# Shaping a minibinder against cyanovirin-N

Our target is cyanovirin-N from Morchella: MAGGGFSESSRNIHLVDGHRLRAECRNERGDYQASELNLNTCIGNLNGYLAWDTPNFSQTSQNIRLVENGTKIEATLLQVSGHHSAPQGIYLNDRIVNRNGCLHFIPHNEIR

Our starting point is a 75-residue minibinder: MLILEFKSIKYPKVRIKILFDKKKKQVTIEQSLDKKIMILTYDTNYTADDIKEIFKDHMKNGPKDSQLELIKEIN

Here is the predicted structure of the unmutated complex.
């Protein structure tokens, strides 16, 4: 069990609609099961930067993609100026884990 | 109502204001530059202390270009 990641126990990591993280995650029996996590529940846009613990990043993003074998999400983000940022990234393993075959976000108050 | 107001270190005319209604458990993020504004409102299970920690972390632990300077706090 990894306290800081899902990727080493997951396969076929991909995005649907720019914000739905899907993977086949290994459960406690060693079987892989499909799981989905809506990243709009846990990632937001603070003036052109991706921020955990805020929501709805995809609503003001362009060019959303997974990189680094599904471990990093990148996007260009709308700023209050009306311009989009340079590509910004956030590492999903920092706050997303595999709990018995299911993707879970670790909220701020659970990492202290 | 908790109110936190920040300025962006990289873009000092940008203001980010966090309003947390403790009763509704609702956060509003208002981002402004001159007359332009972006507003997001959402429900949360976080406490006021959590909200303070989350948004203050950008002063310390976020990318350098995303760091914020706290300029006002009303509890």

Let's walk across the site. The target's strands present L46, Y49 and A51, and nearby loops add N47 and the run of D53, T54 and P55. It also offers a patch around L78, V80 and S81, and another around P107, H108 and N109. The binder meets this surface with its third and fourth strands, its helix and several loops.

Every structure and outcome here is computed, and none is measured in an experiment. Each variant adds one mutation to the working design, the best so far, and is compared with it.

## 1. Position 65, in a loop

We begin with D to S at position 65. The aspartate rests against target Y49 and hydrogen bonds to it through its own backbone. Predicted affinity holds steady, so we keep the starting design. Serine retains the contact without the hydrogen bond, suggesting that neither that bond nor the charge contributes much.

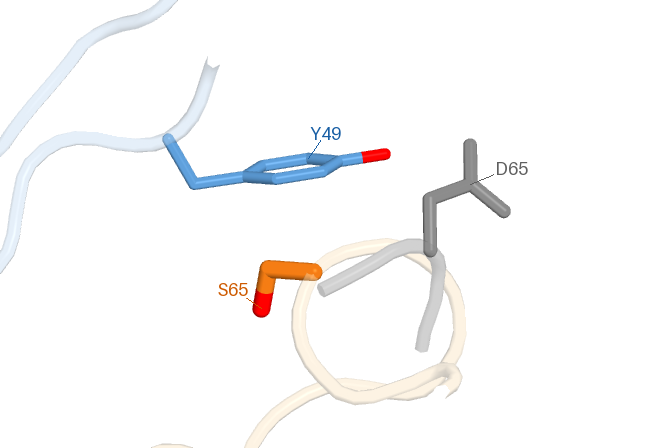
D to S at position 65 beside target Y49, with the old side chain gray, the new one orange and target residues blue. Dashes in these pictures mark polar contacts in a single prediction; the text goes by what most predictions agree on, which may be fewer bonds.

## 2. Position 40, on the fourth strand

Next comes L to M at position 40, where leucine leans on target P55. The variant is expected to bind about as well, and leucine stays. Methionine reaches target N56 as well as P55, but the extra reach of this flexible side chain seems to buy nothing.

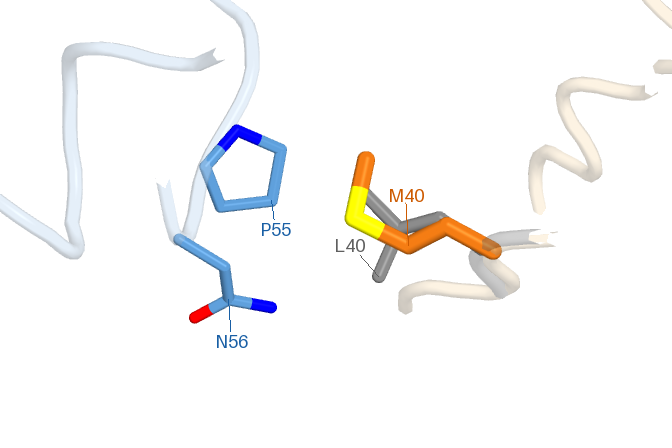
L to M at position 40, with target P55 and N56.

## 3. Position 42, on the fourth strand

Target P55 also meets a binder tyrosine, and here we change Y to R at position 42. Predicted affinity falls sharply, so the tyrosine remains. Arginine still contacts P55, while binder M38 loses target L78. Aromatic rings stack well against proline, and a flexible, charged chain is probably a poor substitute.

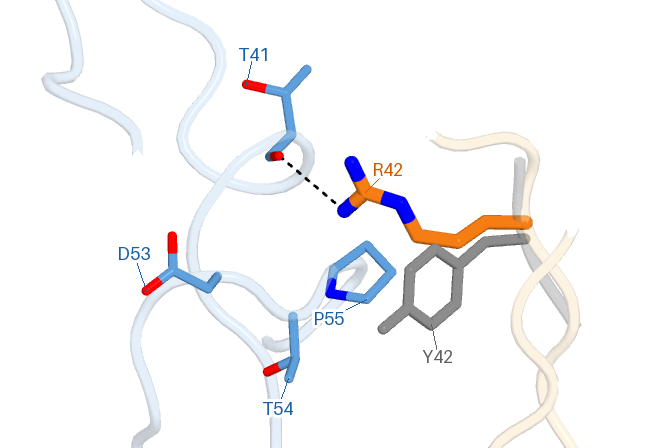
Y to R at position 42, with target T41, D53, T54 and P55.

## 4. Position 37, on the fourth strand

Now take I to W at position 37, whose isoleucine only grazes target V80. The mutation is predicted to leave binding much as it is, and we set it aside. Tryptophan also just skims V80, although binder M38 picks up target Q79. The added bulk apparently finds little to hold.

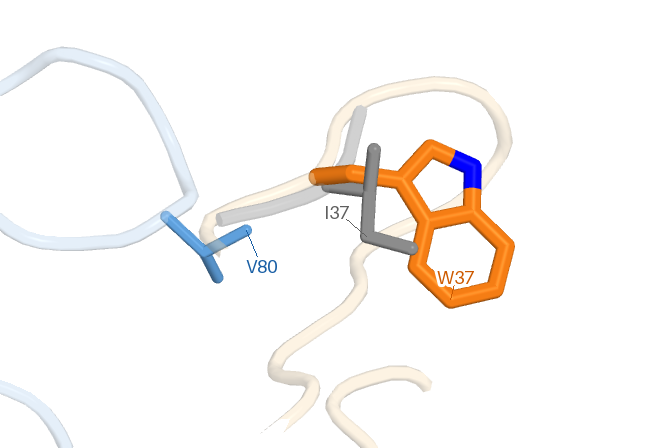
I to W at position 37, near target V80.

## 5. Position 66, in a loop

Back at target Y49, we replace a serine that lies against the ring: S to W at position 66. Predicted affinity hardly moves, and serine stays. You might expect the aromatic rings to stack, but tryptophan gives up the Y49 contact and merely brushes target N47.

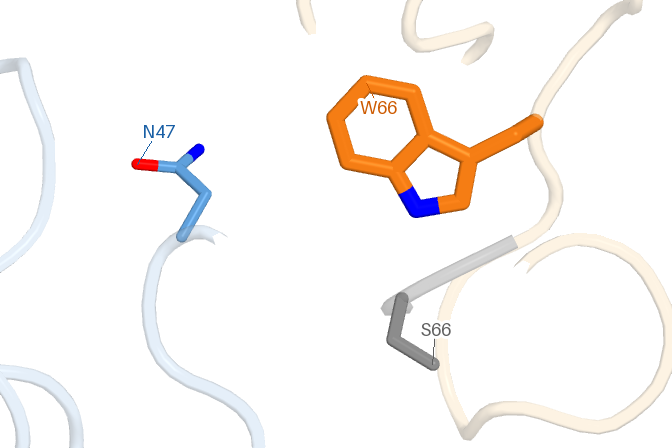
S to W at position 66 near target N47, with the old binder overlaid on the new pose.

## 6. Position 53, on the helix

Here we reverse a charge, E to R at position 53. The glutamate lies against target H108, hydrogen bonds to it and forms a salt bridge with target R112. This variant is expected to be neither a stronger nor a weaker binder, so we leave it behind. Arginine loses those interactions and scarcely reaches H108. Binder D57 now hydrogen bonds to that histidine, which may compensate.

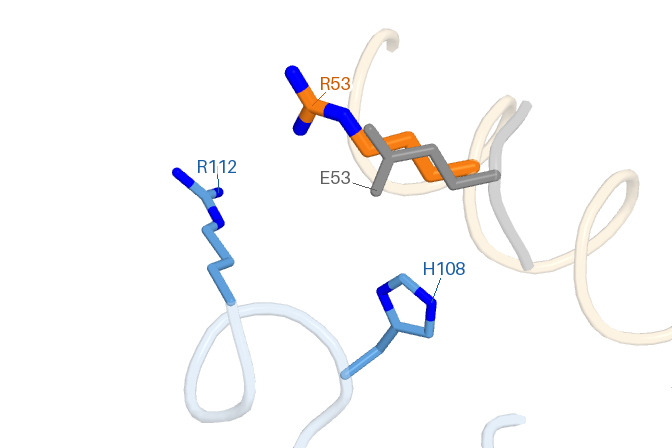
E to R at position 53, with target H108 and R112.

## 7. Position 31, on the third strand

Consider Q to Y at position 31. Glutamine sits against target N47 and hydrogen bonds to the target backbone at N45 and N47. The mutation is predicted to diminish binding, and we keep glutamine.

Tyrosine retains the N45 bond and contacts target L46, N47 and V80. However, the N47 bond goes, binder I29 loses target L46, and binder L40 loses target P55. The large ring may be disturbing how its neighbors sit.

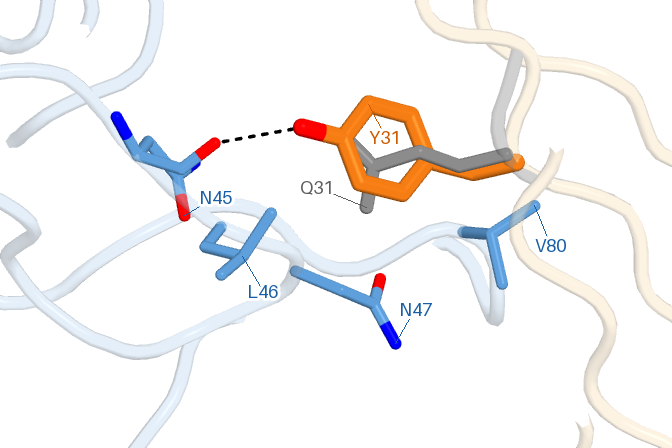
Q to Y at position 31, with target N45, L46, N47 and V80.

## 8. Position 58, on the helix

With H to W at position 58, we enlarge a ring that touches target L46 and A51. Predicted binding is essentially unchanged, and histidine stays. Tryptophan keeps those contacts and adds target Y49. Meanwhile, binder I16 gains target L46 as binder I29 and F55 lose it, so the contacts seem reshuffled with no net benefit.

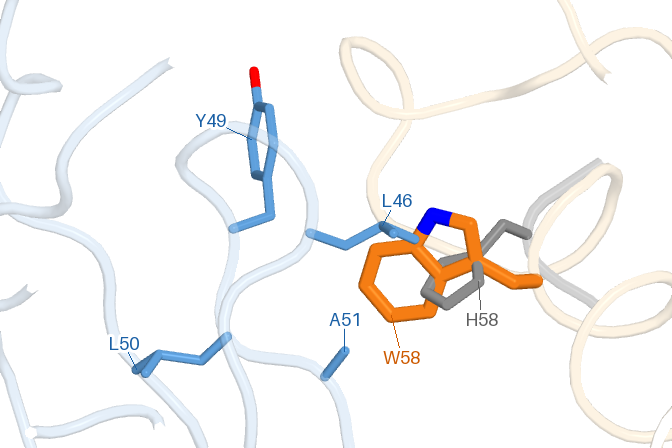
H to W at position 58, with target L46, Y49, L50 and A51.

## 9. Position 29, on the third strand

Target L46 is also the partner of the isoleucine we change next, I to L at position 29. The variant is predicted to bind comparably, so the working design stands. Leucine keeps the contact, though binder F55 loses its own with L46. Either hydrophobic isomer appears to serve.

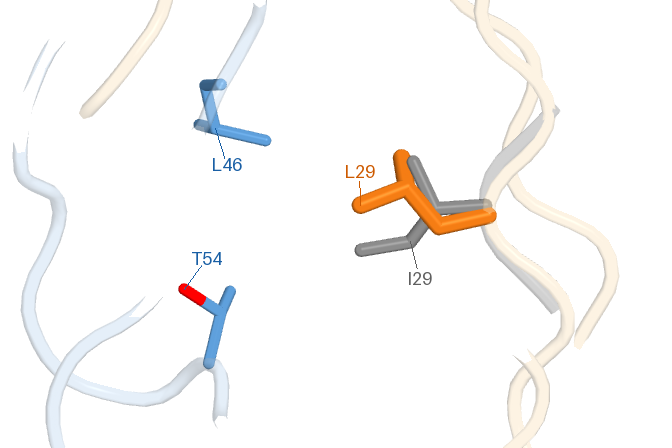
I to L at position 29, with target L46 and T54.

## 10. Position 46, in a loop

Now we try Y to R at position 46 of the binder. This tyrosine lies against target D53, P107, H108 and N109, and hydrogen bonds to D53 and the H108 backbone. Predicted affinity stays about level, and we retain tyrosine. Arginine replaces that network with a salt bridge to target D53, while binder E53 loses target H108. The charge pairing plausibly offsets the lost contacts.

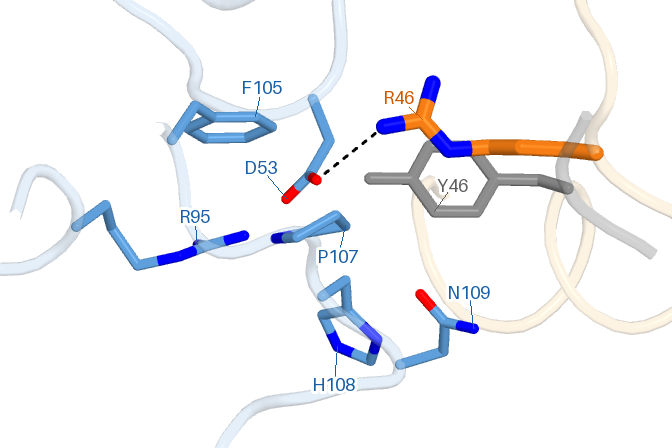
Y to R at position 46, with target D53, R95, F105, P107, H108 and N109.

## 11. Position 42, on the fourth strand

We return to the tyrosine against target P55, this time with Y to M at position 42. The result is expected to be a much weaker binder, and we discard it. Methionine touches target T54 and P55, and binder M38 again loses target L78. Since charged and hydrophobic chains both fare badly, the likely common cause is the loss of tyrosine's rigid ring, and perhaps its hydroxyl.

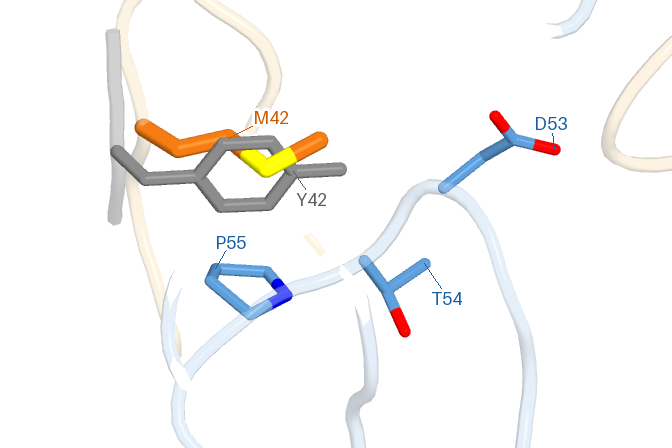
Y to M at position 42, with target D53, T54 and P55.

## 12. Position 66, in a loop

S to T at position 66 adds a methyl group to the serine touching target Y49. No real change in affinity is predicted, so we continue with serine. Threonine preserves the contact, and binder H58 also reaches Y49. Together with the tryptophan variant, this suggests a permissive position.

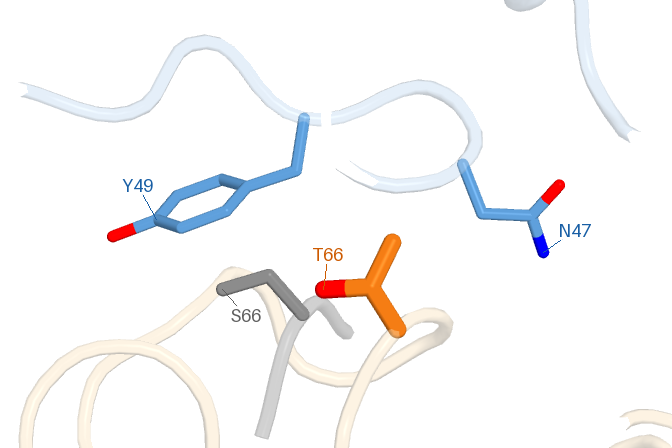
S to T at position 66, with target N47 and Y49.

## 13. Position 54, on the helix

We trim a side chain that contacts target D53 and H108: I to V at position 54. Modelled binding is about the same, and isoleucine stays. Valine reaches both partners, so the missing carbon seems dispensable.

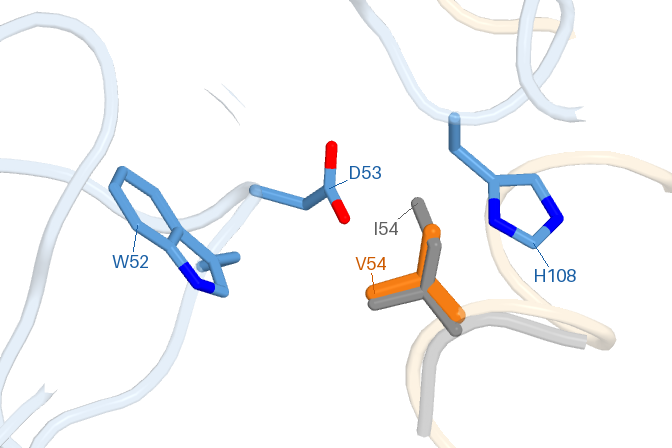
I to V at position 54, with target W52, D53 and H108.

## 14. Position 40, on the fourth strand

We revisit the leucine resting on target P55, with L to T at position 40. This mutation is predicted to boost binding, and the variant becomes our working design.

Threonine still touches P55. Elsewhere, binder I29 gains target T54, and binder E53 no longer lies against target H108, though their hydrogen bond remains. These shifts don't clearly explain the gain. Threonine is shorter than leucine or methionine, and its branching near the backbone suits a strand, so it may let the surfaces settle together better.

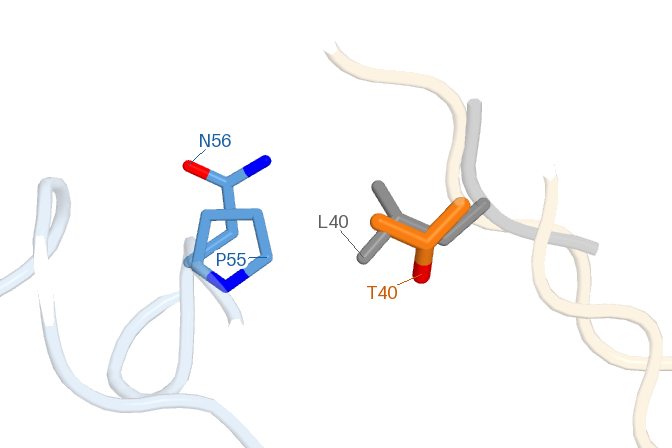
L to T at position 40, with target P55 and N56.

## 15. Position 50, on the helix

With T40 in place, we make D to H at position 50. The aspartate, paired with target R112 in the starting design, now only brushes target H108 and N109. The variant is predicted to bind worse, so aspartate stays.

Histidine settles against N109, and target H108 switches its hydrogen bond from binder E53 to binder D57. We saw that switch at no cost in variant 6, so it is an unconvincing explanation. Losing a negative charge at this particular spot may matter more.

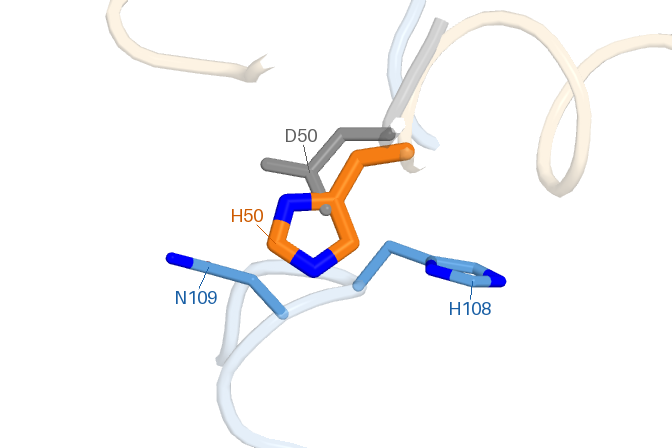
D to H at position 50, with target H108 and N109.

## 16. Position 36, on the fourth strand

Next is K to L at position 36, where lysine touches target S81 and hydrogen bonds to its backbone. Predicted affinity is little affected, and we keep lysine. Leucine loses the bond and makes only glancing contact with target V80 and S81. The lysine's bond probably adds little, as is common where water can compete.

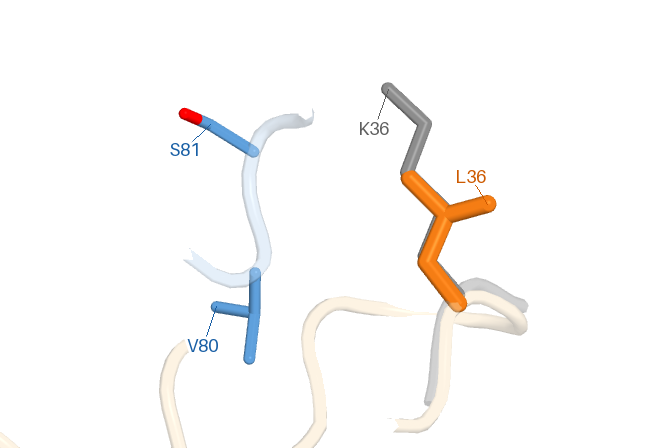
K to L at position 36, with target V80 and S81.

## 17. Position 53, on the helix

E to A at position 53 removes the glutamate that hydrogen bonds to target H108. The variant is expected to bind about equally well, and we do not adopt it. Alanine hardly meets H108, while binder D50 gains a hydrogen bond to target N109. As with arginine, a neighbor may be making up the difference.

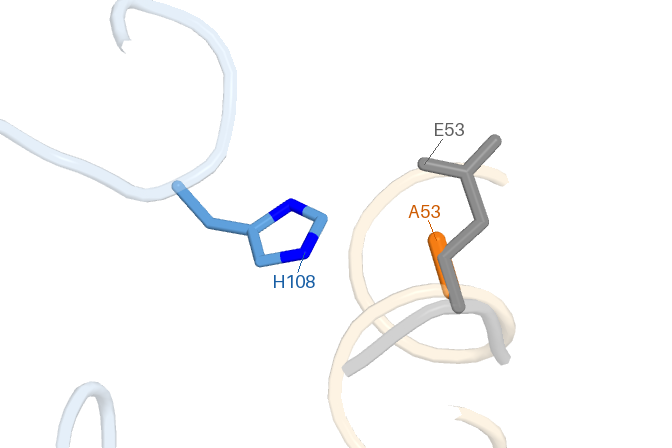
E to A at position 53, near target H108.

## 18. Position 62, in a loop

Now we add a side chain where there is none, G to R at position 62. The glycine makes only faint contact with target Y49. Predicted affinity rises, and we carry R62 forward alongside T40.

Arginine lies against Y49 and hydrogen bonds to the backbone of target L46, although binder H58 loses a backbone hydrogen bond to Y49. Arginine's long chain can cover an aromatic ring while its tip donates to a carbonyl, and that combination likely explains the gain.

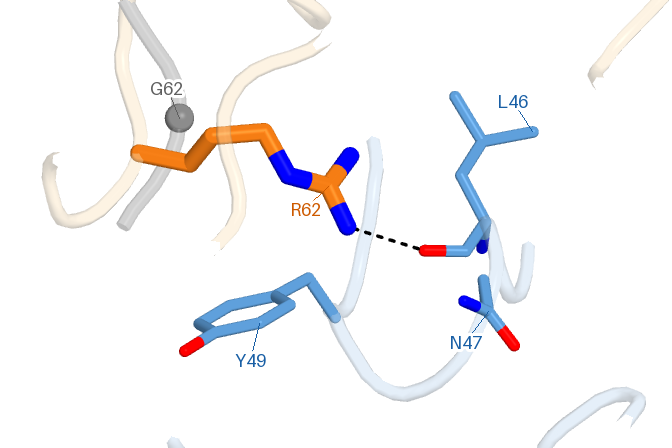
G to R at position 62, with target L46, N47 and Y49.

## 19. Position 31, on the third strand

We try Q to L at position 31. The glutamine now touches target L46 and still bonds to the target backbone at N45 and N47. Predicted binding is roughly unchanged, so glutamine stays.

Leucine gives up those bonds and contacts target N47 and V80. Around it, binder I16 and M59 gain target L46 as binder I29 loses it. Hydrophobic contact can apparently replace the hydrogen bonds, which points to bulk as tyrosine's problem here.

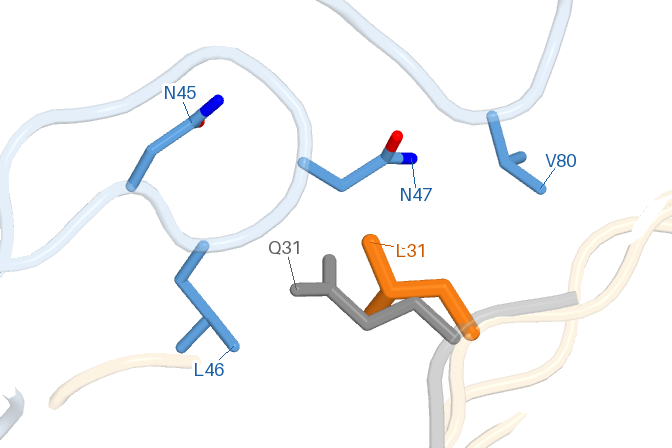
Q to L at position 31, with target N45, L46, N47 and V80.

## The final design

The best design comes from variant 18: MLILEFKSIKYPKVRIKILFDKKKKQVTIEQSLDKKIMITTYDTNYTADDIKEIFKDHMKNRPKDSQLELIKEIN

It carries L to T at position 40 and G to R at position 62. Its interface is modelled with confidence, and it is predicted to bind far better than the starting design.

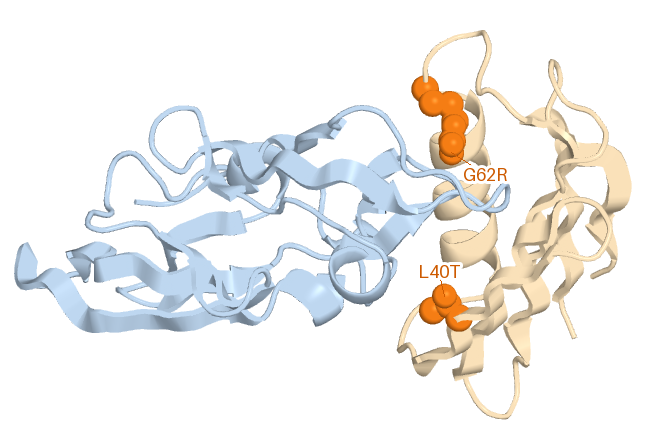
The whole final complex, with the target pale blue, the binder pale orange and the side chains that differ from the start as orange spheres.

## What this target wants

Around target P55, the predictions favor tyrosine at binder position 42, which in the final model also hydrogen bonds to the backbone of target D53. Beside it, at position 40, they prefer compact threonine to leucine or methionine.

Around target L46 and Y49, they favor arginine at binder position 62, covering the ring and bonding to the backbone. Binder I29, F55 and H58 surround L46, and position 31 accepts a medium-sized side chain, either glutamine or leucine. Binder V14, L33 and M38 cover target V80, though no variant tests them.

Near target D53 and H108, binder position 46 can use either tyrosine's broad contact or arginine's salt bridge, and position 50 prefers aspartate to histidine. Binder positions 36, 37, 53, 54, 65 and 66 tolerate the substitutions tried.

The predictions argue against a flexible chain at binder position 42, a bulky ring at 31 and histidine at 50. They also give no reward for size alone, since tryptophan at 37, 58 or 66 brings no expected gain in binding.